Nanobody substitutions against a Death-on-curing family protein

The target is a Death-on-curing family protein from Caldicellulosiruptor.

Target sequence: MIMLSIEDVLLIAKKLIERFGGTFGIRNKGLLESSLNNAFQTFDGEELYKTDVEKIAVISYSIIRNHPMIDGNKRLGISVLLILCKLNNIILEYTREEAVDLAVRIAEGSIDIEDVVEWIKKHEKK

Starting nanobody (VHH), numbered sequentially along the chain: EVQLLESGGGEVQPGGSLRLSCAASGFTFSNYIMSWYRQAPGKQREWVSEIGARGRAEYAESVKGRFTISRDNAKNTLYLQMSSLRAEDTAVYYCAKTFSFPFFRDPFHWGQGTLVTVKP

Computed backbone of the complex, before any changes:
Amino acid sequence: MIMLSIEDVLLIAKKLIERFGGTFGIRNKGLLESSLNNAFQTFDGEELYKTDVEKIAVISYSIIRNHPMIDGNKRLGISVLLILCKLNNIILEYTREEAVDLAVRIAEGSIDIEDVVEWIKKHEKK
Amino acid sequence: EVQLLESGGGEVQPGGSLRLSCAASGFTFSNYIMSWYRQAPGKQREWVSEIGARGRAEYAESVKGRFTISRDNAKNTLYLQMSSLRAEDTAVYYCAKTFSFPFFRDPFHWGQGTLVTVKP
């Protein structure tokens, strides 16, 4: 899987703040690091999340739920999901409203990682 | 640090061809979406083309069928083959490292640009 470095994610976050407002800053760097690393977590020597779609879903979910940035965690989480999909040749069709809705539902705790995986699969271009 | 160096610009007659190159350094070139932008005198910088890490190319409607973007990941080089050039293609052309943000294009790093002039 083609992955974003933490430096890439911080650059993305900064651009999103510049464009949409808020305060750019890291609230908890350890949470940001774990949000990126948890997708590659192993159990008994095997990856817990085996597909690119699963890993991308975990990363986005973790960024939004762990709230590692001062502002813009929802926007960062959904942007990272969409950017990682495109980097890994997962081509999606979606509206702005659908993307915002996904991010809001993750933040509210009304959906889990499996729902994010299903959202990606549902919006994948045929 | 990220460095992007465009070359290959010059003067050409209408209907002519040019190949632009962009030498990239300071990052893992093969992992990123790369793009070309251009800025004509007195106009806003506009997106021309992009190429994904795995080679998927996209083009602005105004250049479709005339321009071909390509990349050589072994040489860390981005290319733009321009054919059937027109006066409206006169611009400074910029290489960019980008993340394809949802619903907008705002690349992080720009080259210094290379001037393409299409003369009568």

All structures and binding effects here are computed estimates that only experiments could confirm.

What happens when Phe101Ser puts a small polar side chain in place of an aromatic ring in the binder's CDR3 loop?

Prediction: The variant ranks lower than the starting design, which remains the baseline. Phe101 rests against the target's Ile12, Lys15, Leu16 and Ile83, whereas the serine variant cannot be placed reliably. This mostly hydrophobic helical surface probably needs more cover than serine offers.

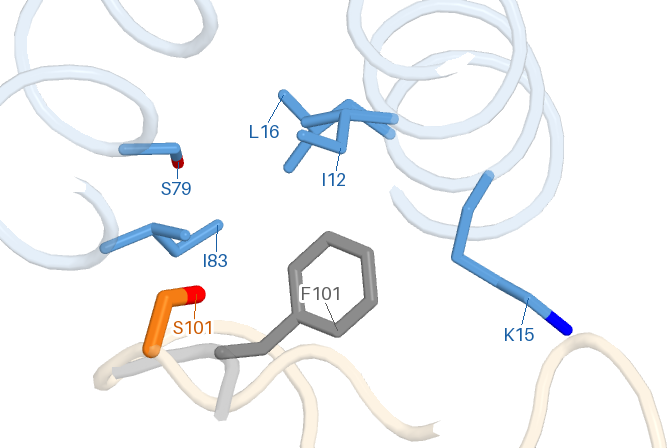
Phe101Ser, with the old side chain in gray, the new one in orange, and target residues Ile12, Lys15, Leu16, Ser79 and Ile83 in blue. In every panel, a dashed line is a polar contact in that particular model; the description keeps to bonds found in a majority of the models.

How does Ala53Pro, in the binder's CDR2, affect binding?

Prediction: It is expected to enhance affinity greatly, and it joins the baseline. Alanine only grazes the target's Ile2 and Leu87, while proline settles against both, and the binder's Arg54 also reaches Ile2. The ring probably fills a hydrophobic gap and may steady the loop.

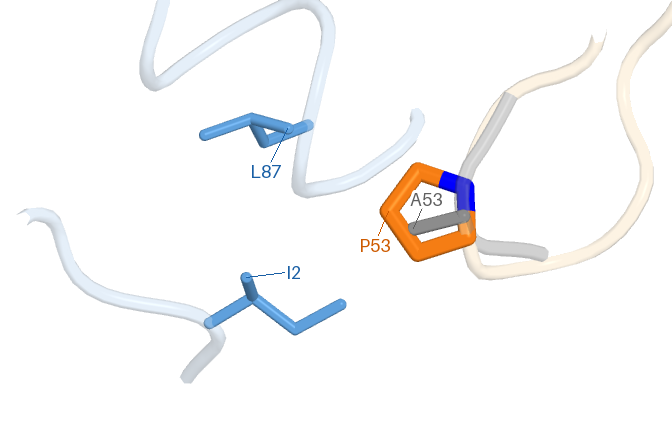
Ala53Pro with target residues Ile2 and Leu87.

What does Phe99Asp do by bringing a negative charge into CDR3?

Prediction: Predicted binding is much weaker, so the binder keeps Phe99. Its ring lies across the target's Leu4, Asp8, Leu11, Ile12 and Ile83, and no dependable bound structure emerges with aspartate. A carboxylate is likely a poor match for nonpolar surroundings that also include an acidic residue.

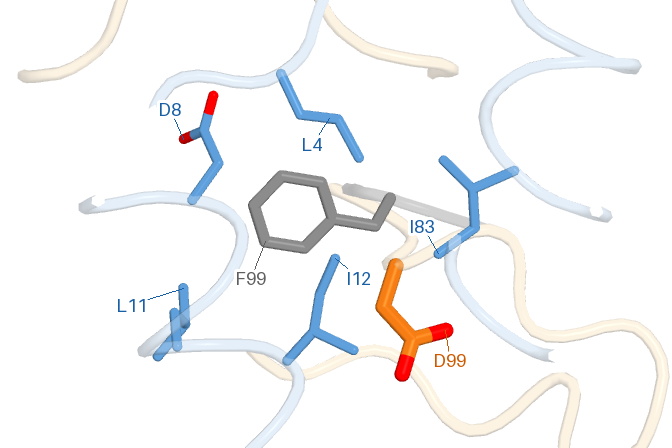
Phe99Asp with target residues Leu4, Asp8, Leu11, Ile12 and Ile83.

Where does Pro107Ala, also in CDR3, rank?

Prediction: It ranks higher and is carried forward. Proline makes only glancing contact with the target's Lys15, whereas alanine forms a backbone hydrogen bond to it. A freer backbone may account for the gain, which comes even though the binder's Arg54 leaves target Ile2 and its Arg105 approaches the similarly charged target Lys86.

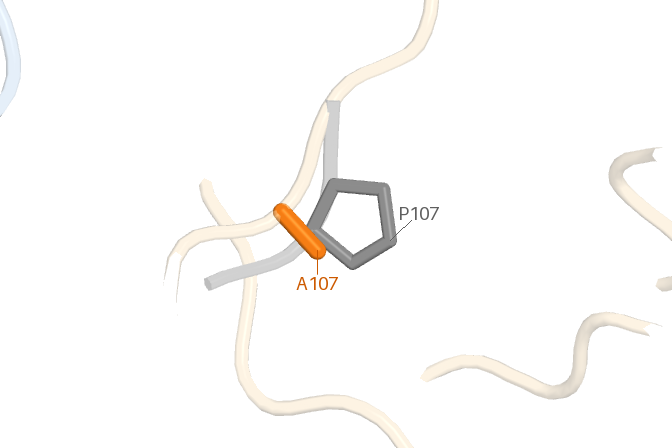
Pro107Ala, with no target residue near enough to be drawn.

What follows when Ser30Thr adds a methyl group in CDR1?

Prediction: Expected affinity is essentially unchanged, and the baseline keeps serine. Either side chain merely brushes the target's Ile2, which suggests that this position is too peripheral for so small a change to matter.

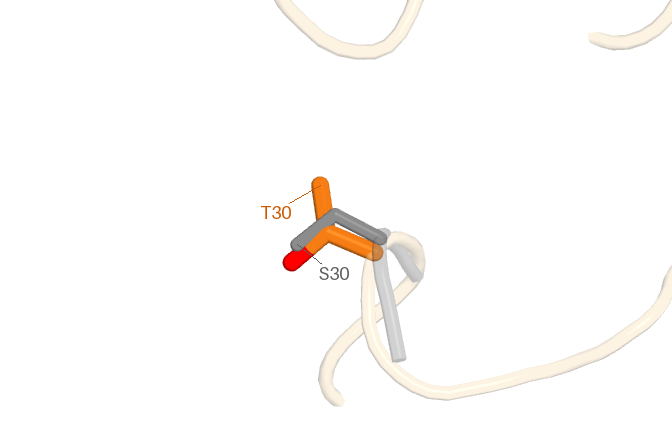
Ser30Thr, with no target residue close enough to show.

How does the binder respond to Phe108Leu, which trades a CDR3 ring for a branched side chain?

Prediction: The substitution is expected to reduce affinity and is set aside. Both residues lean on the target's Leu11, so the contacts alone do not explain the difference. The broader ring may cover this stretch of helix more fully.

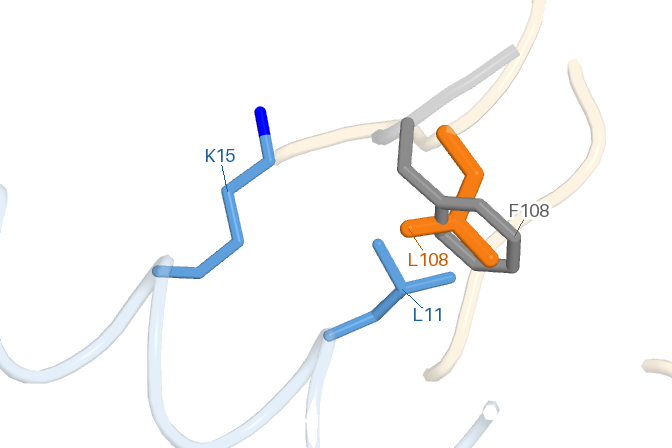
Phe108Leu with target residues Leu11 and Lys15.

What is the effect of Asp106Glu, which lengthens an acidic side chain in CDR3?

Prediction: The variant ranks about level with the baseline, so aspartate stays. Either acid lies against the target's Lys15 and forms a salt bridge with it. The backbone hydrogen bond from the binder's Ala107 to that lysine disappears, with no evident net cost.

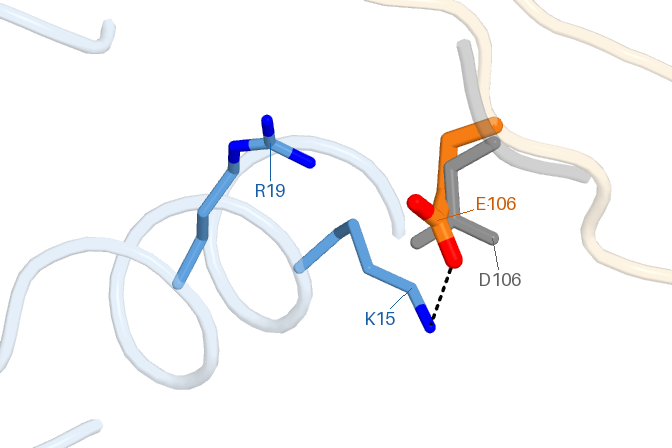
Asp106Glu with target residues Lys15 and Arg19.

What happens when Gly52Thr adds a side chain in CDR2?

Prediction: Modelled binding is stronger, and this variant becomes the baseline. Glycine has no consistent partner, while threonine just reaches the target's Lys86. The binder's Ala107 again loses its hydrogen bond to target Lys15. So faint a new contact hardly explains the gain, and threonine may instead help by restricting the loop's motion.

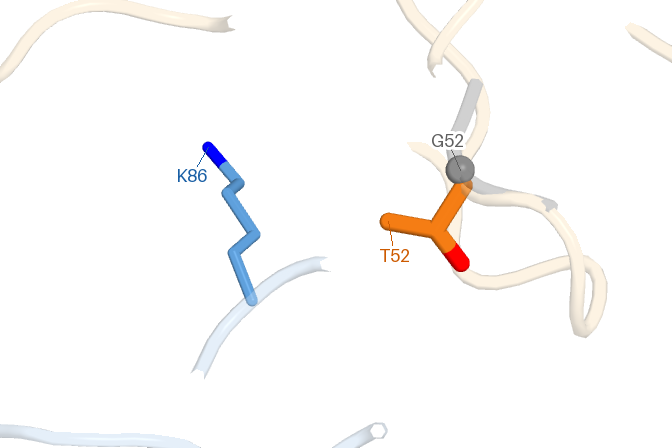
Gly52Thr with target residue Lys86.

How does Pro102Leu, in the middle of CDR3, compare?

Prediction: It ranks higher and is kept. Proline sits against the target's helical Ser79 and Leu82, whereas leucine contacts Tyr94 and Arg96 and makes a backbone hydrogen bond to Tyr94. Removing proline frees a backbone amide and loosens the local geometry, which plausibly permits this arrangement.

Other contacts shift too. The binder's Arg54 meets target Asn89, its Phe101 meets target Ser79, and its Phe99 exchanges target Leu4 and Asp8 for Lys15. The salt bridge from the binder's Glu58 to target Lys86 is lost.

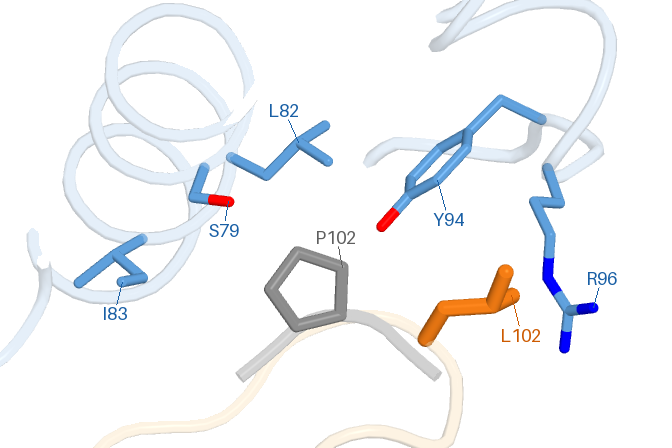
Pro102Leu with target residues Ser79, Leu82, Ile83, Tyr94 and Arg96.

What does Phe104Trp do by enlarging an aromatic side chain in CDR3?

Prediction: Predicted binding is weaker, and phenylalanine is retained. It nestles against the target's Leu16, Arg19 and Phe20, while tryptophan contacts Lys15, Leu16 and Arg19. The bulkier ring seems to fit less well, giving up an aromatic partner for a lysine.

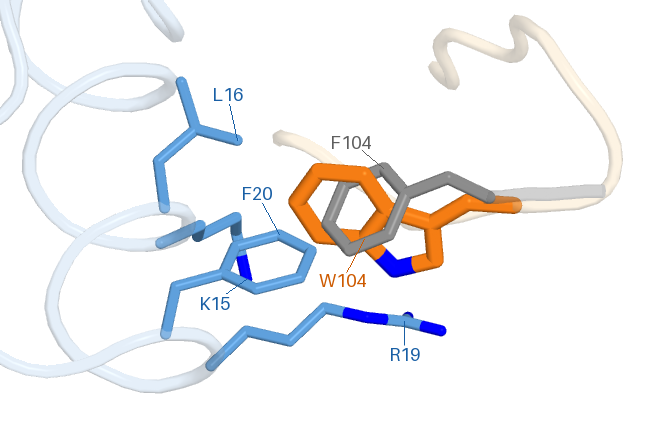
Phe104Trp with target residues Lys15, Leu16, Arg19 and Phe20.

Where does Ser100Asp rank, with a carboxylate replacing a hydroxyl in CDR3?

Prediction: It ranks far lower, leaving the baseline as it is. Serine hydrogen-bonds to the target's Lys86, and aspartate forms a salt bridge there, as does the binder's Glu58 once more. The binder's Phe99 moves from target Lys15 back to Leu4 and Asp8, while its Arg54 and Phe101 lose target Asn89 and Ser79, respectively. Crowding acids around one lysine and shielding them from water may cost more than the salt bridges return.

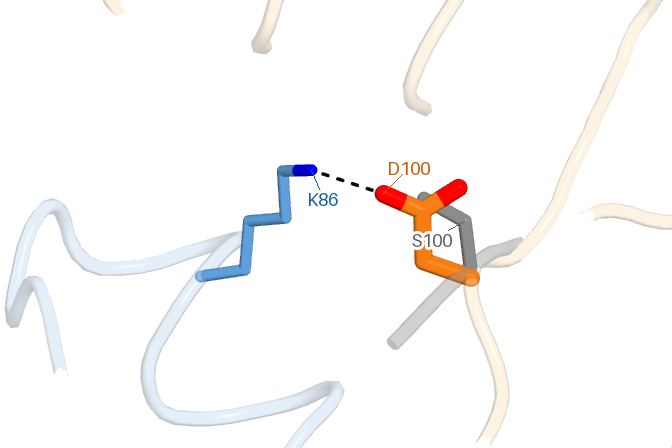
Ser100Asp with target residue Lys86.

What comes of Leu102Ile, which moves the branch point of this CDR3 side chain?

Prediction: Computed binding is about the same, and leucine stays. Isoleucine preserves the packing and backbone hydrogen bond with the target's Tyr94 but lets go of Arg96. The Tyr94 interactions, which proline lacks, therefore appear to matter more.

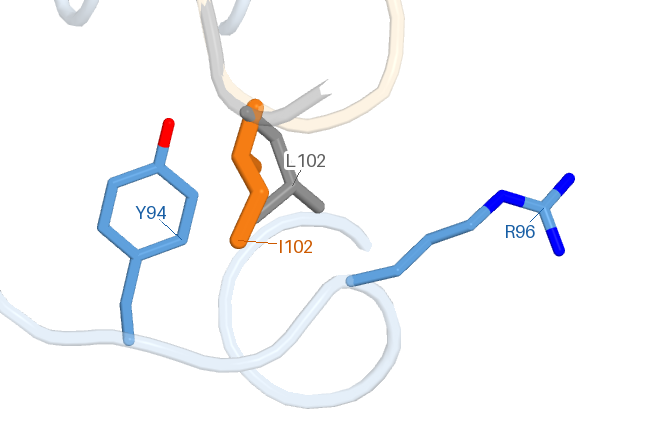
Leu102Ile with target residues Tyr94 and Arg96.

How does Phe99Leu fare, putting a smaller hydrophobic residue in CDR3?

Prediction: It is expected to reduce affinity sharply and is not adopted. Leucine still touches the target's Ile12 and Ile83 but misses Lys15. The binder's Leu102 loses its hydrogen bond to target Tyr94, and its Arg54 and Phe101 part from target Asn89 and Leu82, respectively. New packing by the binder's Ser100 and Phe103 does not compensate. Together with the aspartate trial, this suggests that the ring's size and shape matter as well as its nonpolar character.

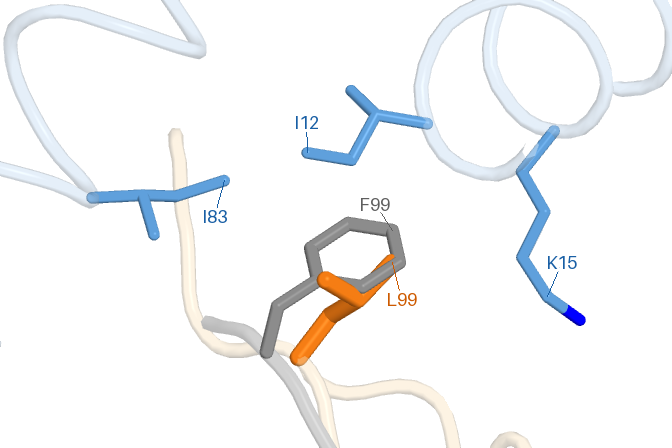
Phe99Leu with target residues Ile12, Lys15 and Ile83.

What happens when Glu50Trp replaces a CDR2 acid with a large aromatic residue?

Prediction: The design ranks much lower, so glutamate remains. The binder's Glu50 forms a salt bridge with the target's Lys86, while the placement of the tryptophan variant is uncertain. Loss of the charge pair, added bulk or both could be responsible.

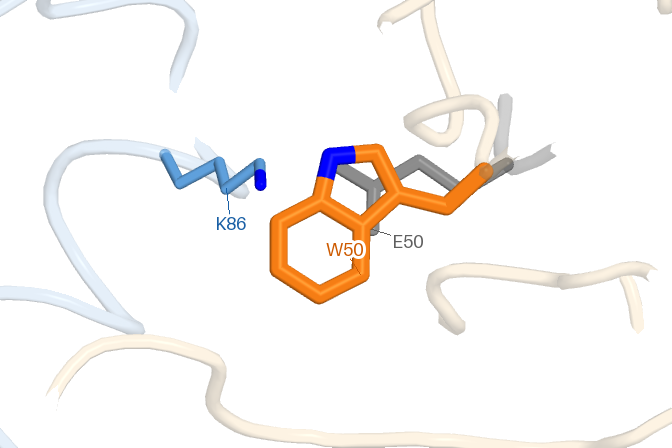
Glu50Trp with target residue Lys86.

What is the effect of Ser100Gly, which removes a side chain from CDR3?

Prediction: Modelled binding is far weaker, and the baseline keeps serine. Glycine still hydrogen-bonds to the target's Lys86, through its backbone, but the binder's Leu102 loses its bond to target Tyr94 and its contact with Arg96. The binder's Phe99 slips from target Lys15 to Leu4 and Asp8, and its Arg54 picks up target Asn88. Since aspartate also rearranges the neighboring contacts, serine probably helps hold the loop in position.

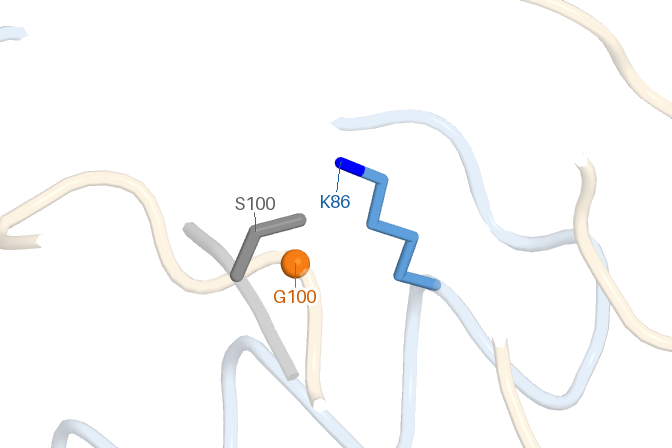
Ser100Gly with target residue Lys86.

The best design overall carries Gly52Thr/Ala53Pro/Pro102Leu/Pro107Ala. It ranks far higher than the start, and its interface is predicted with confidence.

Final sequence: EVQLLESGGGEVQPGGSLRLSCAASGFTFSNYIMSWYRQAPGKQREWVSEITPRGRAEYAESVKGRFTISRDNAKNTLYLQMSSLRAEDTAVYYCAKTFSFLFFRDAFHWGQGTLVTVKP

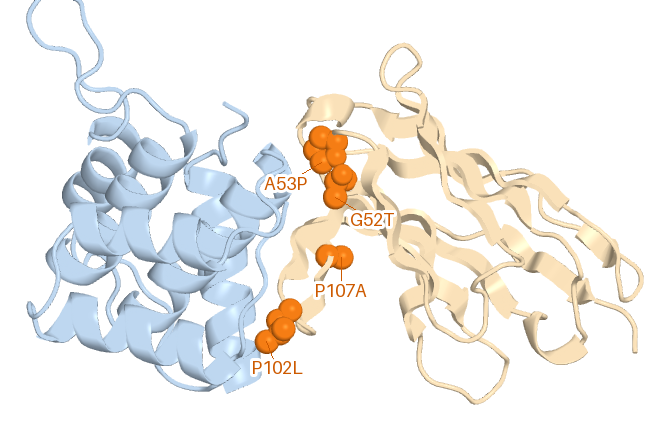
The whole final complex, with the target in pale blue, the binder in pale orange, and side chains that differ from the start as orange spheres.

Against this target, the predictions favor a binder that covers the hydrophobic helical surface with CDR3 phenylalanines. Phe99 lies on the target's Ile12, Lys15 and Ile83, Phe101 on its Ser79, Leu82 and Ile83, Phe104 on its Leu16, Arg19 and Phe20, and Phe108 on its Asp8, Leu11 and Ile12. They also favor well-matched partners for the target's lysines: the binder's acidic Glu50 and small, neutral Ser100 for Lys86, and either acid at binder position 106 for Lys15.

Around this core, the preferred binder has threonine at 52, proline at 53 against the target's Ile2 and Leu87, alanine rather than proline at 107, and leucine or isoleucine at 102, where the backbone bonds to target Tyr94. The predictions argue against shrinking the binder's rings at 99, 101 or 108, enlarging the one at 104, putting tryptophan at 50, or replacing Ser100 with aspartate or glycine, even when the new residue makes an attractive contact of its own.